# A three-helix minibinder on a T9SS sorting domain, one residue at a time

The target is a T9SS type A sorting domain-containing protein from candidate division WOR-3 bacterium. Domains of this family typically act as tags that direct proteins through the type IX secretion system.

Target sequence: MGSDIGIEQTPEPTMAGALRLVIYPNPFGNHLEIKFQIPEQGVASSQKSVVSLKIYDATGRLVRCLALDAKRLAPVVWDGTDDSGRKLPAGIYFIRVESDEFKETEKVILLR

The binder is an 80-residue minibinder.

Starting design: GKPKKYDIDALIRFFERLLKKVKKPIPREEVRNTIRFAKGDAKKMSVRRLKIIFDGILETYSKFMSPEDVAELKRLMRPQ

Computed backbone of the complex, before any changes:
């Protein structure tokens, strides 16, 4: 019997190892900077695989996908284009960053 | 019922007033992006698409605004 009672709004209890996204500006027009804040102790184990960064539109369709090096999570700049470099329309998008150890999702608003 | 639409000019004036406030919690670049959108592409978009975007803007800004400003923005973001 699975419990499906509501989604927890608070951060995960693994705060010592939790990844946080700092996204600016939001709403954005030309570019969006995505920075990763990692507690020092939580990501010391560098044997882990890739971190994926995926961007979805409001209907849940994947529009951009990046694989990132978990050992070196440099800031990412997104200019509101899909994987083919085509400009996406104004709207709401979801940025999901995921690995074996964490998942984070942020809602962003693209305004042209 | 009759067709509904947003009063885009009133929304522009609202966000321009937000930019003039001296209190620091207002995210100025984000508000400027919103004003630019309202003056441009927003005027060419359907009410349905605008509703999705404006609902998101309201959610994003409400935590940076006074209760009075939140109430006014909510009123402006109901299509008339």
């Amino acid at each position: 019997m699975g419990s499906d009672i509501g989604i927890e709004q608070t951060p995960e209890p693994t705060m010592a190892g939790a990844l946080r996204l700092v996204i600016y500006p939001n709403p954005f027009g030309n570019h969006l900077e995505i920075k990763f804040q990692i507690p020092e102790q939580g990501v010391a184990s560098s044997q882990k695989s890739v971190v994926s960064l995926k961007i979805y539109d409001a209907t849940g369709r994947l529009v951009r996908c990046l694989a990132l090096d978990a050992k070196r999570l440099a800031p990412v700049v997104w200019d509101g284009t899909d994987d083919s470099g085509r400009k996406l329309p104004a709207g709401i998008y979801f940025i999901r960053v995921e690995s074996d150890e964490f998942k984070e999702t942020e809602k962003v608003i693209l305004l042209r | 019922g009759k067709p509904k639409k947003y009063d885009i000019d009133a929304l522009i004036r609202f966000f321009e007033r937000l930019l003039k406030k001296v209190k620091k919690p207002i995210p100025r670049e984000e508000v400027r992006n919103t004003i630019r959108f309202a003056k441009g592409d927003a005027k060419k978009m359907s009410v349905r698409r605008l509703k999705i975007i404006f609902d998101g803007i309201l959610e994003t800004y409400s935590k940076f605004m006074s209760p009075e400003d939140v109430a006014e923005l909510k009123r402006l973001m109901r299509p008339q």

Structures and outcomes alike are computed: each verdict on binding is a prediction drawn from a modelled interface, and nothing here has been measured.

The starting design meets the target with its second and third helices. On helix 2, binder residues E29 and E30 lie against the target's Y24 and P25, with E30 reaching on to N26 and P27 and hydrogen-bonding to the backbone of N26. N33 hydrogen-bonds to the backbone of the target's P27 and rests on F28, while F37 covers A90 and L111. On helix 3, R49 hydrogen-bonds to the backbone of A90, I52 and I53 pack around A90, G91 and I92, I57 meets L111, E59 forms a salt bridge with K107, and Y61 leans on P27. The target therefore offers a mostly hydrophobic surface with exposed backbone and one useful positive charge. Each step below changes the baseline, the best design so far.

Step 1. The edit is E30L, on helix 2. In the baseline, E30 packs along the target's Y24, P25, N26 and P27 and hydrogen-bonds to the backbone of N26. Evaluated with E30L, this binder is predicted to bind more weakly than the baseline, which stays unchanged. The model finds no placement for L30 that can be trusted, so its new contacts are unknown. A likely factor is that leucine's side chain cannot make the hydrogen bond to N26.

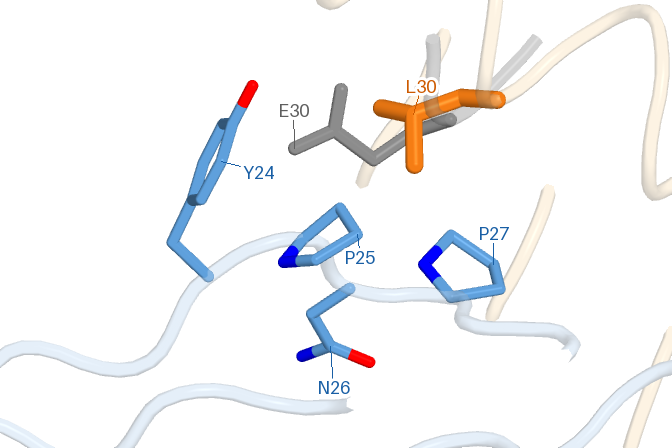
E30L, with the old side chain in gray, the new one in orange, and the target's Y24, P25, N26 and P27 in blue. Only one of the repeated predictions is pictured each time, with dashes for its possible hydrogen bonds; the text follows the consensus of the predictions, so the two can differ.

Step 2. The edits are N33D/F37I/R49Q. N33 hydrogen-bonds to the backbone of the target's P27 and packs on F28; F37 packs on A90 and L111; R49 hydrogen-bonds to the backbone of A90. In the presence of N33D/F37I/R49Q, binding to the target appears greatly diminished in the prediction, and the baseline is kept. No reliable docked arrangement emerges. Three contact residues change at once, so the loss cannot be assigned to any one of them.

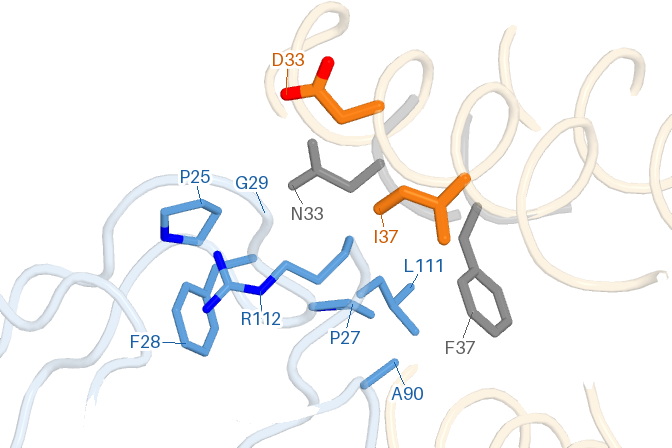
N33D and F37I laid onto the earlier design's pose, with the target's P25, P27, F28, G29, A90, L111 and R112.

Step 3. The edits are E30Q/R49P/G56A. E30 has the contacts described in step 1, R49 hydrogen-bonds to the backbone of the target's A90, and G56, on helix 3, only grazes I92 and I109. Think of E30Q/R49P/G56A as a predicted downgrade to binding; the baseline does not move. Q30 keeps the hydrogen bond to the backbone of N26 but now packs on I7 and P25, A56 packs on I109, and P49 makes no lasting contact. Proline's side chain cannot hydrogen-bond as arginine's can, which may contribute, though the three edits are not separated here.

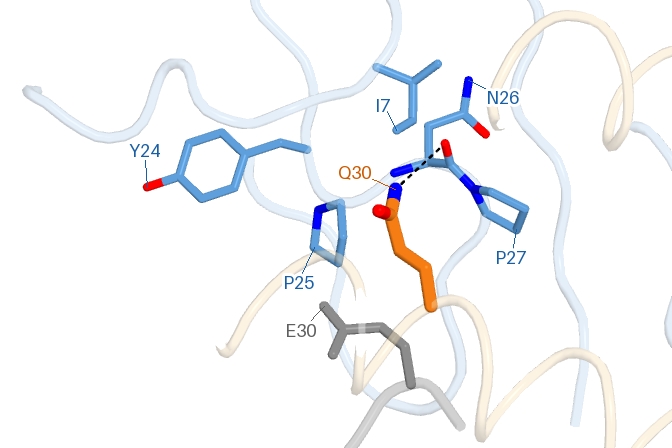
E30Q beside the target's I7, Y24, P25, N26 and P27.

Step 4. The edits are E29V/I57F/E59Y. E29 hydrogen-bonds to the target's Y24 and packs on Y24 and P25, I57 packs on L111, and E59 holds a salt bridge with K107. The binder is changed by E29V/I57F/E59Y, and what follows for binding is a large predicted impairment, so the baseline stands. The docked position cannot be trusted. Both acidic residues lose their charge, and a missing partner for K107 is one plausible cost among several.

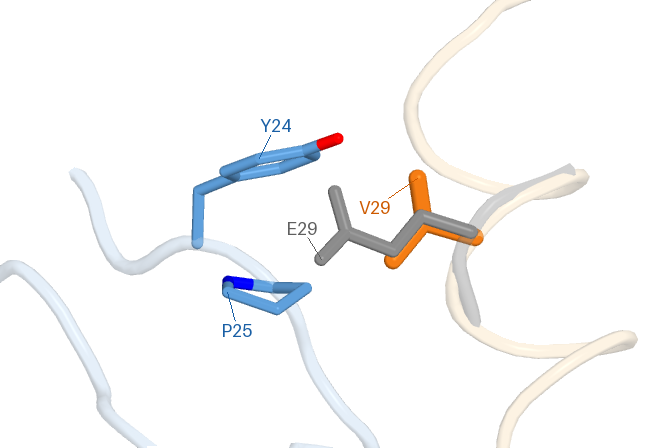
E29V laid onto the earlier design's pose, with the target's Y24 and P25.

Step 5. The edit is G56A. G56 sits on helix 3 and just reaches the target's I92 and I109. Evaluated with G56A, this binder is predicted to bind more strongly than the baseline, so A56 is carried forward. The alanine packs on both I92 and I109, while E29 no longer packs on Y24. The likely reason is that a small methyl group adds hydrophobic contact where glycine has no side chain to offer.

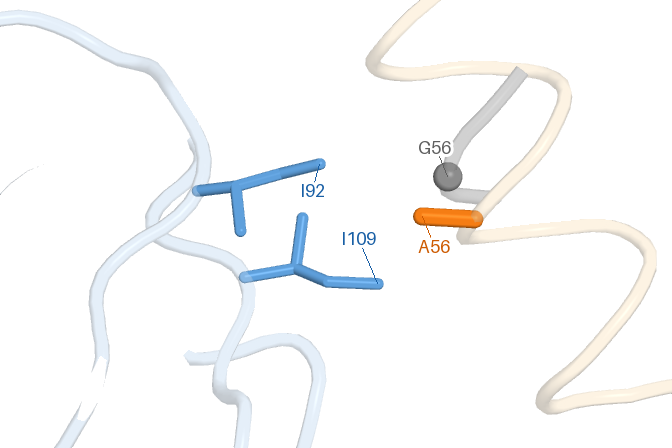
G56A facing the target's I92 and I109.

Step 6. The edit is Y61L, near the end of the helix 3 contact surface. Y61 packs on the target's P27. In the presence of Y61L, binding to the target appears greatly diminished in the prediction, and Y61 is retained in the baseline. The model gives no dependable placement for L61. Losing the aromatic ring may weaken the contact with proline in this setting, but the contacts alone do not explain so large a drop.

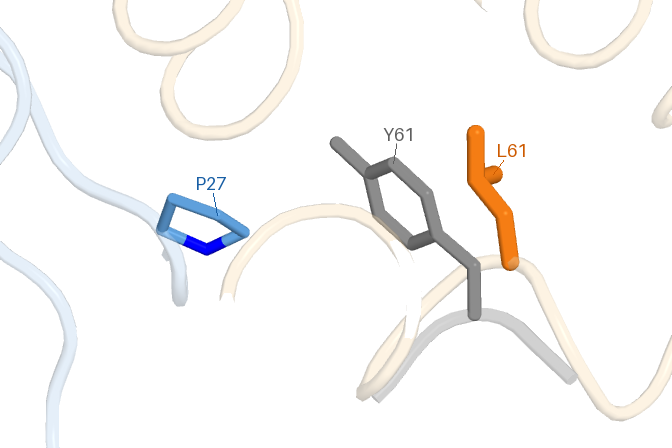
Y61L laid onto the earlier design's pose, with the target's P27.

Step 7. The edit is E59N, on helix 3. E59 forms a salt bridge with the target's K107. Think of E59N as a predicted downgrade to binding; the baseline keeps E59. N59 has no stable contact with the target. Asparagine is neutral and shorter, so the probable cause is the lost charge pairing with lysine.

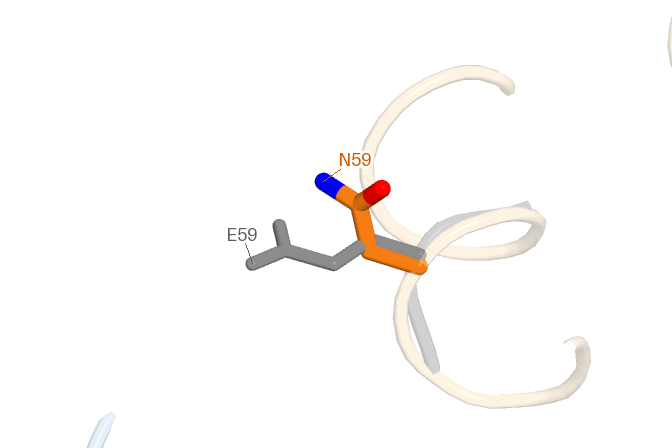
E59N, with the old binder laid onto the new pose and no target residue close enough to be drawn.

Step 8. The edits are E30Q/T34V/Y61L. In the current baseline, E30 packs on the target's Y24, P25, N26 and P27, T34 only brushes P27 and L111, and Y61 packs on P27. The binder is changed by E30Q/T34V/Y61L, and what follows for binding is a predicted enhancement; all three edits join the baseline. Q30 packs on P25, N26 and P27, V34 packs on L111, L61 keeps the contact with P27, and T60 now packs on N26. Y61L alone fared badly in step 6, so its effect appears to depend on its companions. Valine's hydrophobic side chain suits L111, but the gain belongs to the set.

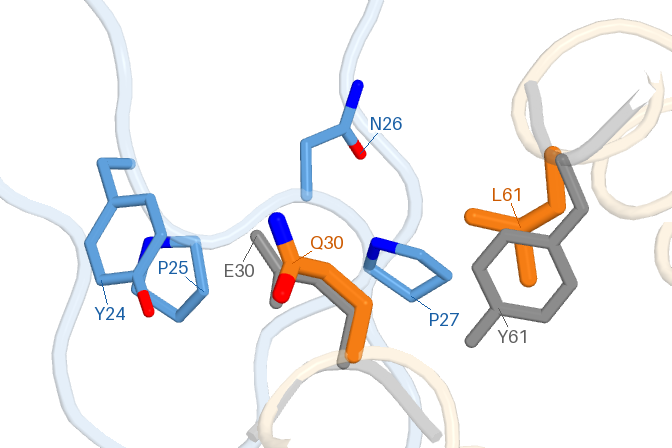
E30Q and Y61L near the target's Y24, P25, N26 and P27.

Step 9. The edits are N33S/F37I/I57V. N33 hydrogen-bonds to the backbone of the target's P27 and packs on F28, F37 packs on A90 and L111, and I57 packs on L111. Evaluated with N33S/F37I/I57V, this binder is predicted to bind far more weakly than the baseline, which is left alone. No trustworthy pose results. All three replacements are smaller, so lost packing is a reasonable suspicion, but no single edit can be blamed.

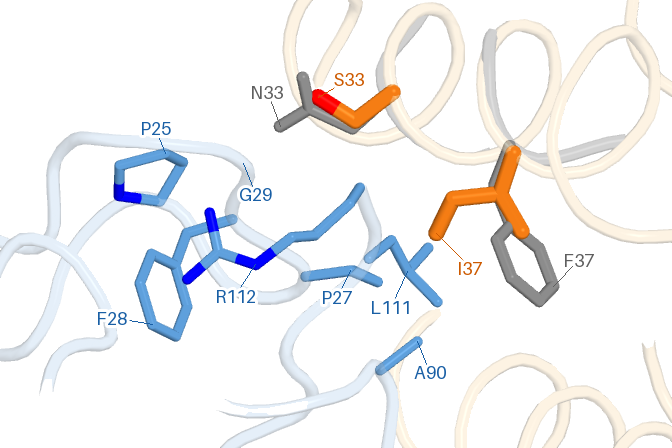
N33S and F37I laid onto the earlier design's pose, with the target's P25, P27, F28, G29, A90, L111 and R112.

Step 10. The edit is A56L, at the position changed in step 5. A56 packs on the target's I92 and I109. In the presence of A56L, binding to the target appears greatly diminished in the prediction, so A56 stays. L56 packs on I92, I109 and also K107, yet I52 loses its contact with I92. The larger side chain probably crowds a place that suits alanine, so added contact here does not mean a better predicted fit.

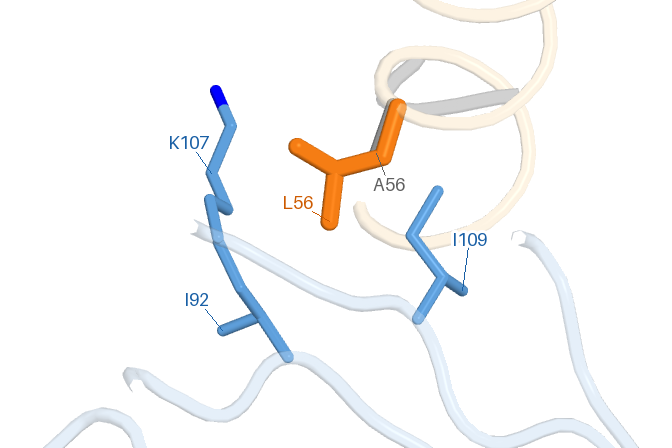
A56L, with the old binder laid onto the new pose and the target's I92, K107 and I109.

Step 11. The edit is A38L, late in helix 2. A38 makes no lasting contact with the target. Think of A38L as a predicted upgrade to binding; L38 enters the baseline. L38 does not touch the target steadily either. Elsewhere, I26 now packs on the target's Y24 and P25 and Q30 hydrogen-bonds to the backbone of N26, while E29 loses its hydrogen bond to Y24 and I52 its packing on I92. The benefit seems indirect, and the contacts do not show how it arises.

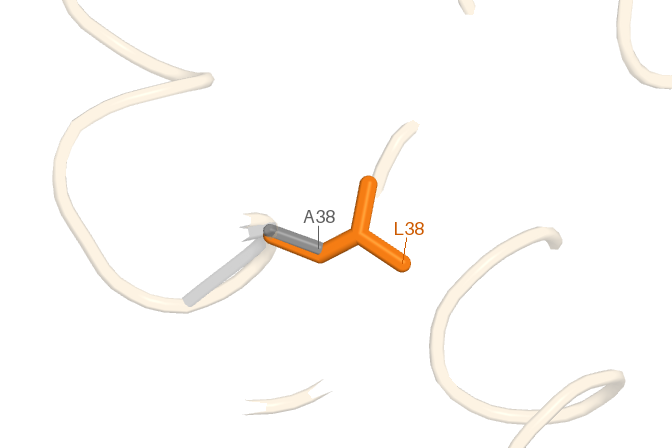
A38L, with the old binder laid onto the new pose and no target residue close enough to be drawn.

Step 12. The edit is Q30Y, on helix 2. Q30 packs on the target's P25, N26 and P27 and hydrogen-bonds to the backbone of N26. The binder is changed by Q30Y, and what follows for binding is a large predicted impairment; Q30 remains. Y30 packs on Y24, P25, N26 and P27 but loses that hydrogen bond. E29 regains Y24 and D41 reaches R112, while I26 leaves P25, N33 leaves F28 and L61 leaves P27. The bulky ring probably displaces its neighbors.

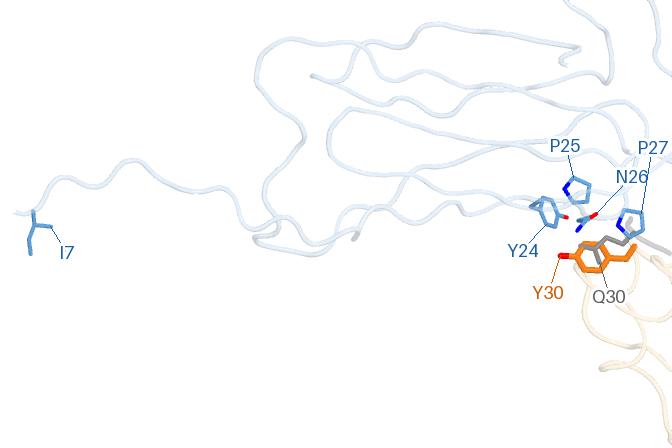
Q30Y among the target's I7, Y24, P25, N26 and P27.

Step 13. The edit is D55E, on helix 3. D55 has no lasting contact with the target. Evaluated with D55E, this binder is predicted to bind about as strongly as the baseline, and D55 is kept. E55 makes no steady contact either. The two side chains carry the same charge, which fits the absence of a clear effect.

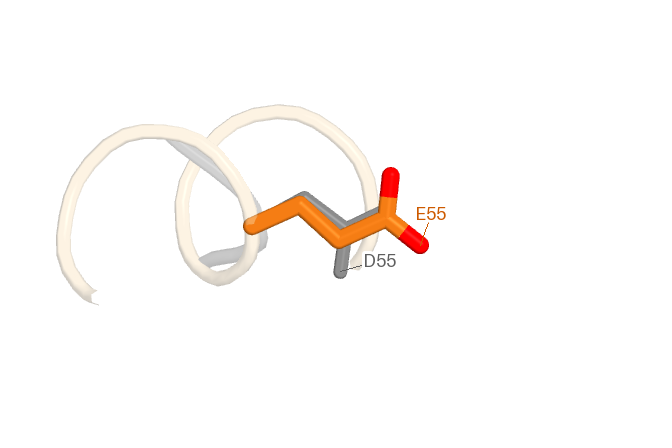
D55E, with no target residue close enough to be drawn.

Step 14. The edits are I26F/Q30W/I53S. I26 packs on the target's Y24 and P25, Q30 packs on P25, N26 and P27 and hydrogen-bonds to the backbone of N26, and I53 packs on A90 and G91. In the presence of I26F/Q30W/I53S, binding to the target appears greatly diminished in the prediction, and none of the edits is adopted. The model does not settle on a credible pose. Two side chains grow and a hydrophobic one becomes small and polar, so the causes remain entangled.

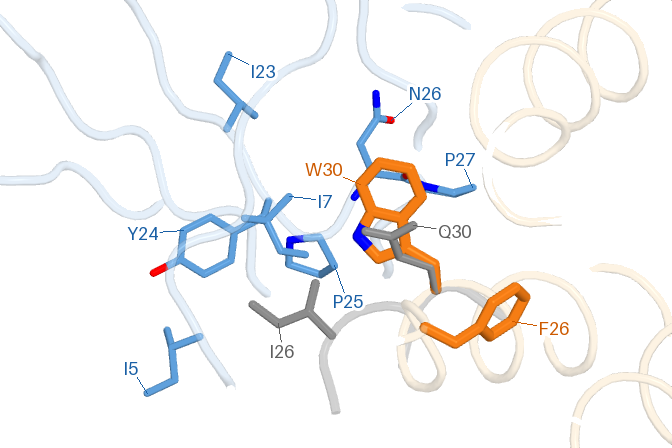
I26F and Q30W laid onto the earlier design's pose, with the target's I5, I7, I23, Y24, P25, N26 and P27.

Step 15. The edit is L61D, on helix 3. L61 packs on the target's P27. Think of L61D as a predicted downgrade to binding; L61 stays in the baseline. D61 makes only slight contact with N26 and P27, even though I52 and A56 gain packing on I92 and T60 on I109. A charged side chain is probably a poor substitute for a hydrophobic one against proline.

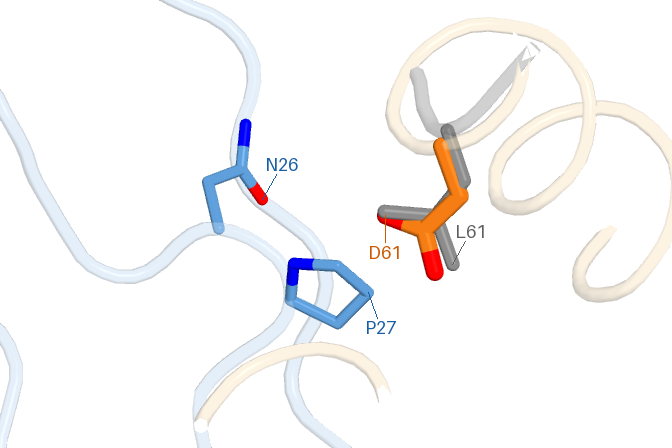
L61D, with the old binder laid onto the new pose and the target's N26 and P27.

Step 16. The edits are P25H/I26Y/A56F, all in the binder. The binder's P25 has no lasting target contact, I26 packs on the target's Y24 and P25, and A56 packs on I109. The binder is changed by P25H/I26Y/A56F, and what follows for binding is a large predicted impairment, so the baseline is unchanged. H25 still finds no partner, Y26 keeps its packing and adds a hydrogen bond to the backbone of N26, and F56 packs on K107 and I109. Q30 loses the target's P25 and T60 loses N26. Crowding by F56 would agree with step 10, but the edits are not isolated.

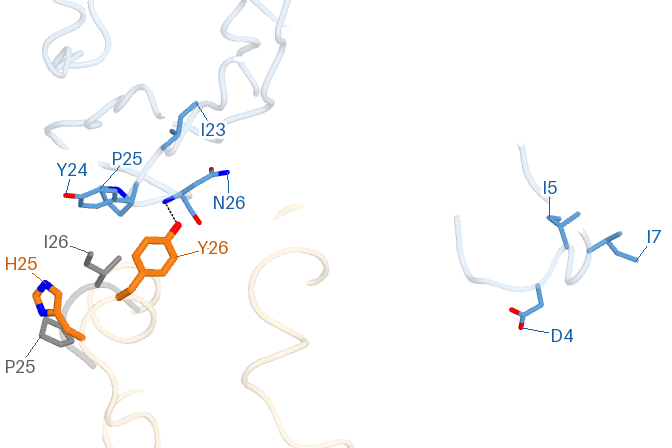
P25H and I26Y near the target's D4, I5, I7, I23, Y24, P25 and N26.

Step 17. The edit is N33L, on helix 2. N33 hydrogen-bonds to the backbone of the target's P27 and packs on F28. Evaluated with N33L, this binder is predicted to bind far more weakly than the baseline, which retains N33. L33 packs on P27, F28, G29 and L111, and I52 gains I92, but I26, E29 and Q30 all lose their packing on the target's P25. Leucine's side chain cannot replace the hydrogen bond, and the extra hydrophobic contact does not appear to compensate.

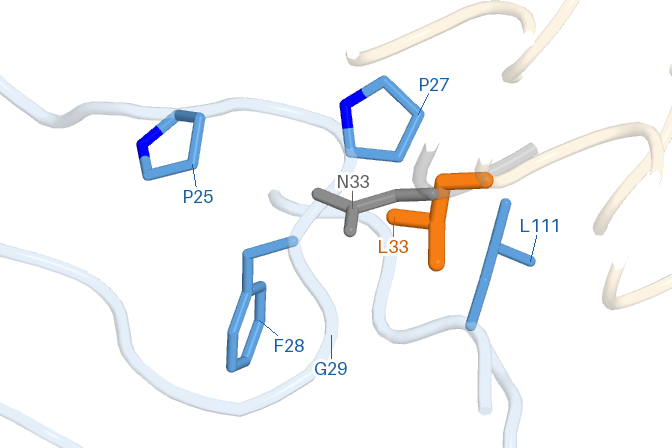
N33L beside the target's P25, P27, F28, G29 and L111.

Step 18. The edit is I53H, on helix 3. I53 packs on the target's A90 and G91. In the presence of I53H, binding to the target appears greatly diminished in the prediction, and I53 is kept. H53 makes only marginal contact with A90, G91 and L111. F37 loses its packing on A90, R49 its hydrogen bond to the A90 backbone, and T60 its contact with N26, while A56 gains I92 and T60 gains I109. The more polar histidine probably suits this hydrophobic spot poorly.

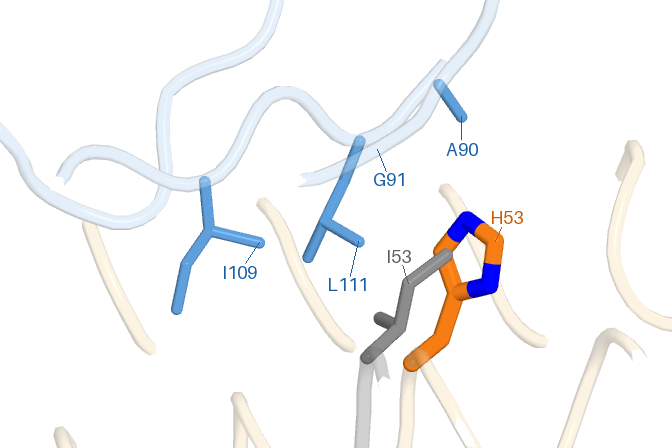
I53H near the target's A90, G91, I109 and L111.

Step 19. The edit is F37R, on helix 2. F37 packs on the target's A90, L111 and R112. Think of F37R as a large predicted downgrade to binding; F37 remains in the baseline. There is no reliable pose for R37. Arginine replaces a hydrophobic ring with a positive charge close to the target's own R112, a plausible source of the loss.

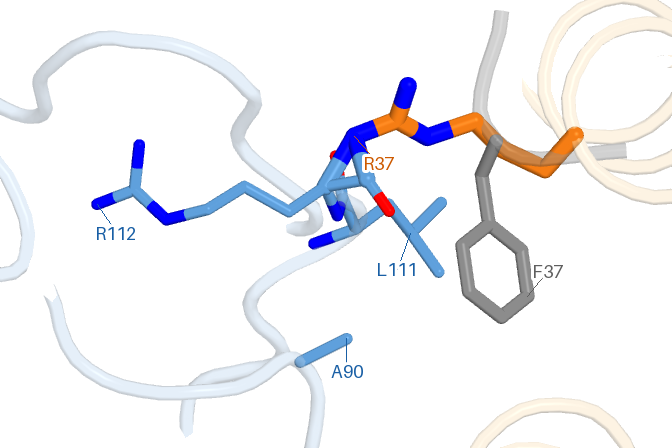
F37R with the target's A90, L111 and R112.

The best design overall is the baseline reached at step 11, which carries E30Q, T34V, A38L, G56A and Y61L. It is predicted to bind far more strongly than the starting design, through a confidently modelled interface.

Final design: GKPKKYDIDALIRFFERLLKKVKKPIPREQVRNVIRFLKGDAKKMSVRRLKIIFDAILETLSKFMSPEDVAELKRLMRPQ

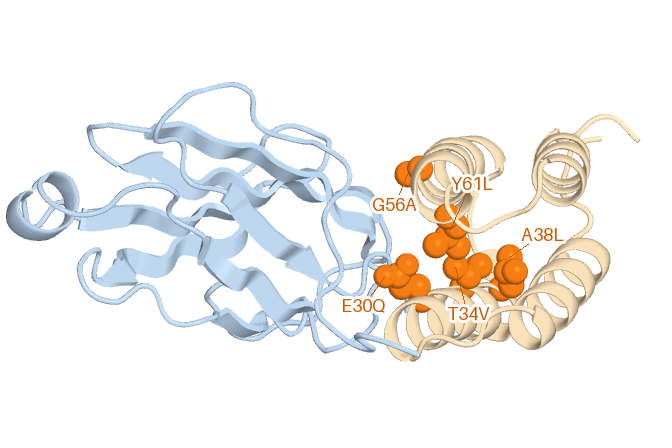
The whole final complex, with the target in pale blue, the binder in pale orange, and the changed side chains at 30, 34, 38, 56 and 61 as orange spheres.

What this target wants, as far as the predictions go, is a mostly hydrophobic binder face with a few well-placed polar groups. On helix 2, they favor asparagine at binder position 33, where it can hydrogen-bond to the backbone of the target's P27; leucine fails there alone, and aspartate and serine fail only in combinations. They favor phenylalanine at 37, against A90, L111 and R112: arginine is strongly disfavored, while isoleucine is untested on its own. At 30, glutamine works in the final setting, and tyrosine is much too costly. Leucine at 30 also ranked worse than the original glutamate.

On helix 3, position 56 favors alanine: glycine offers too little, leucine appears too large, and phenylalanine fails in company. Isoleucine suits 53 beside A90 and G91, where histidine does badly. Glutamate at 59 is worth keeping for K107. Position 61 wants a side chain that packs on P27, and aspartate is a poor choice, but whether leucine can replace tyrosine depends on the surrounding edits. R49 and I57 have useful contacts in the final model, though they were changed only alongside other residues, so their separate worth is unsettled.

Two cautions apply more widely. Leucine at 56, tyrosine at 30 and leucine at 33 all touch more of the target than the residues they replace, yet all are predicted to bind far worse; contact gained at one position can cost a hydrogen bond or packing nearby. And A38L is predicted to help without touching the target, so positions outside the interface deserve attention too, even when the reason stays unclear.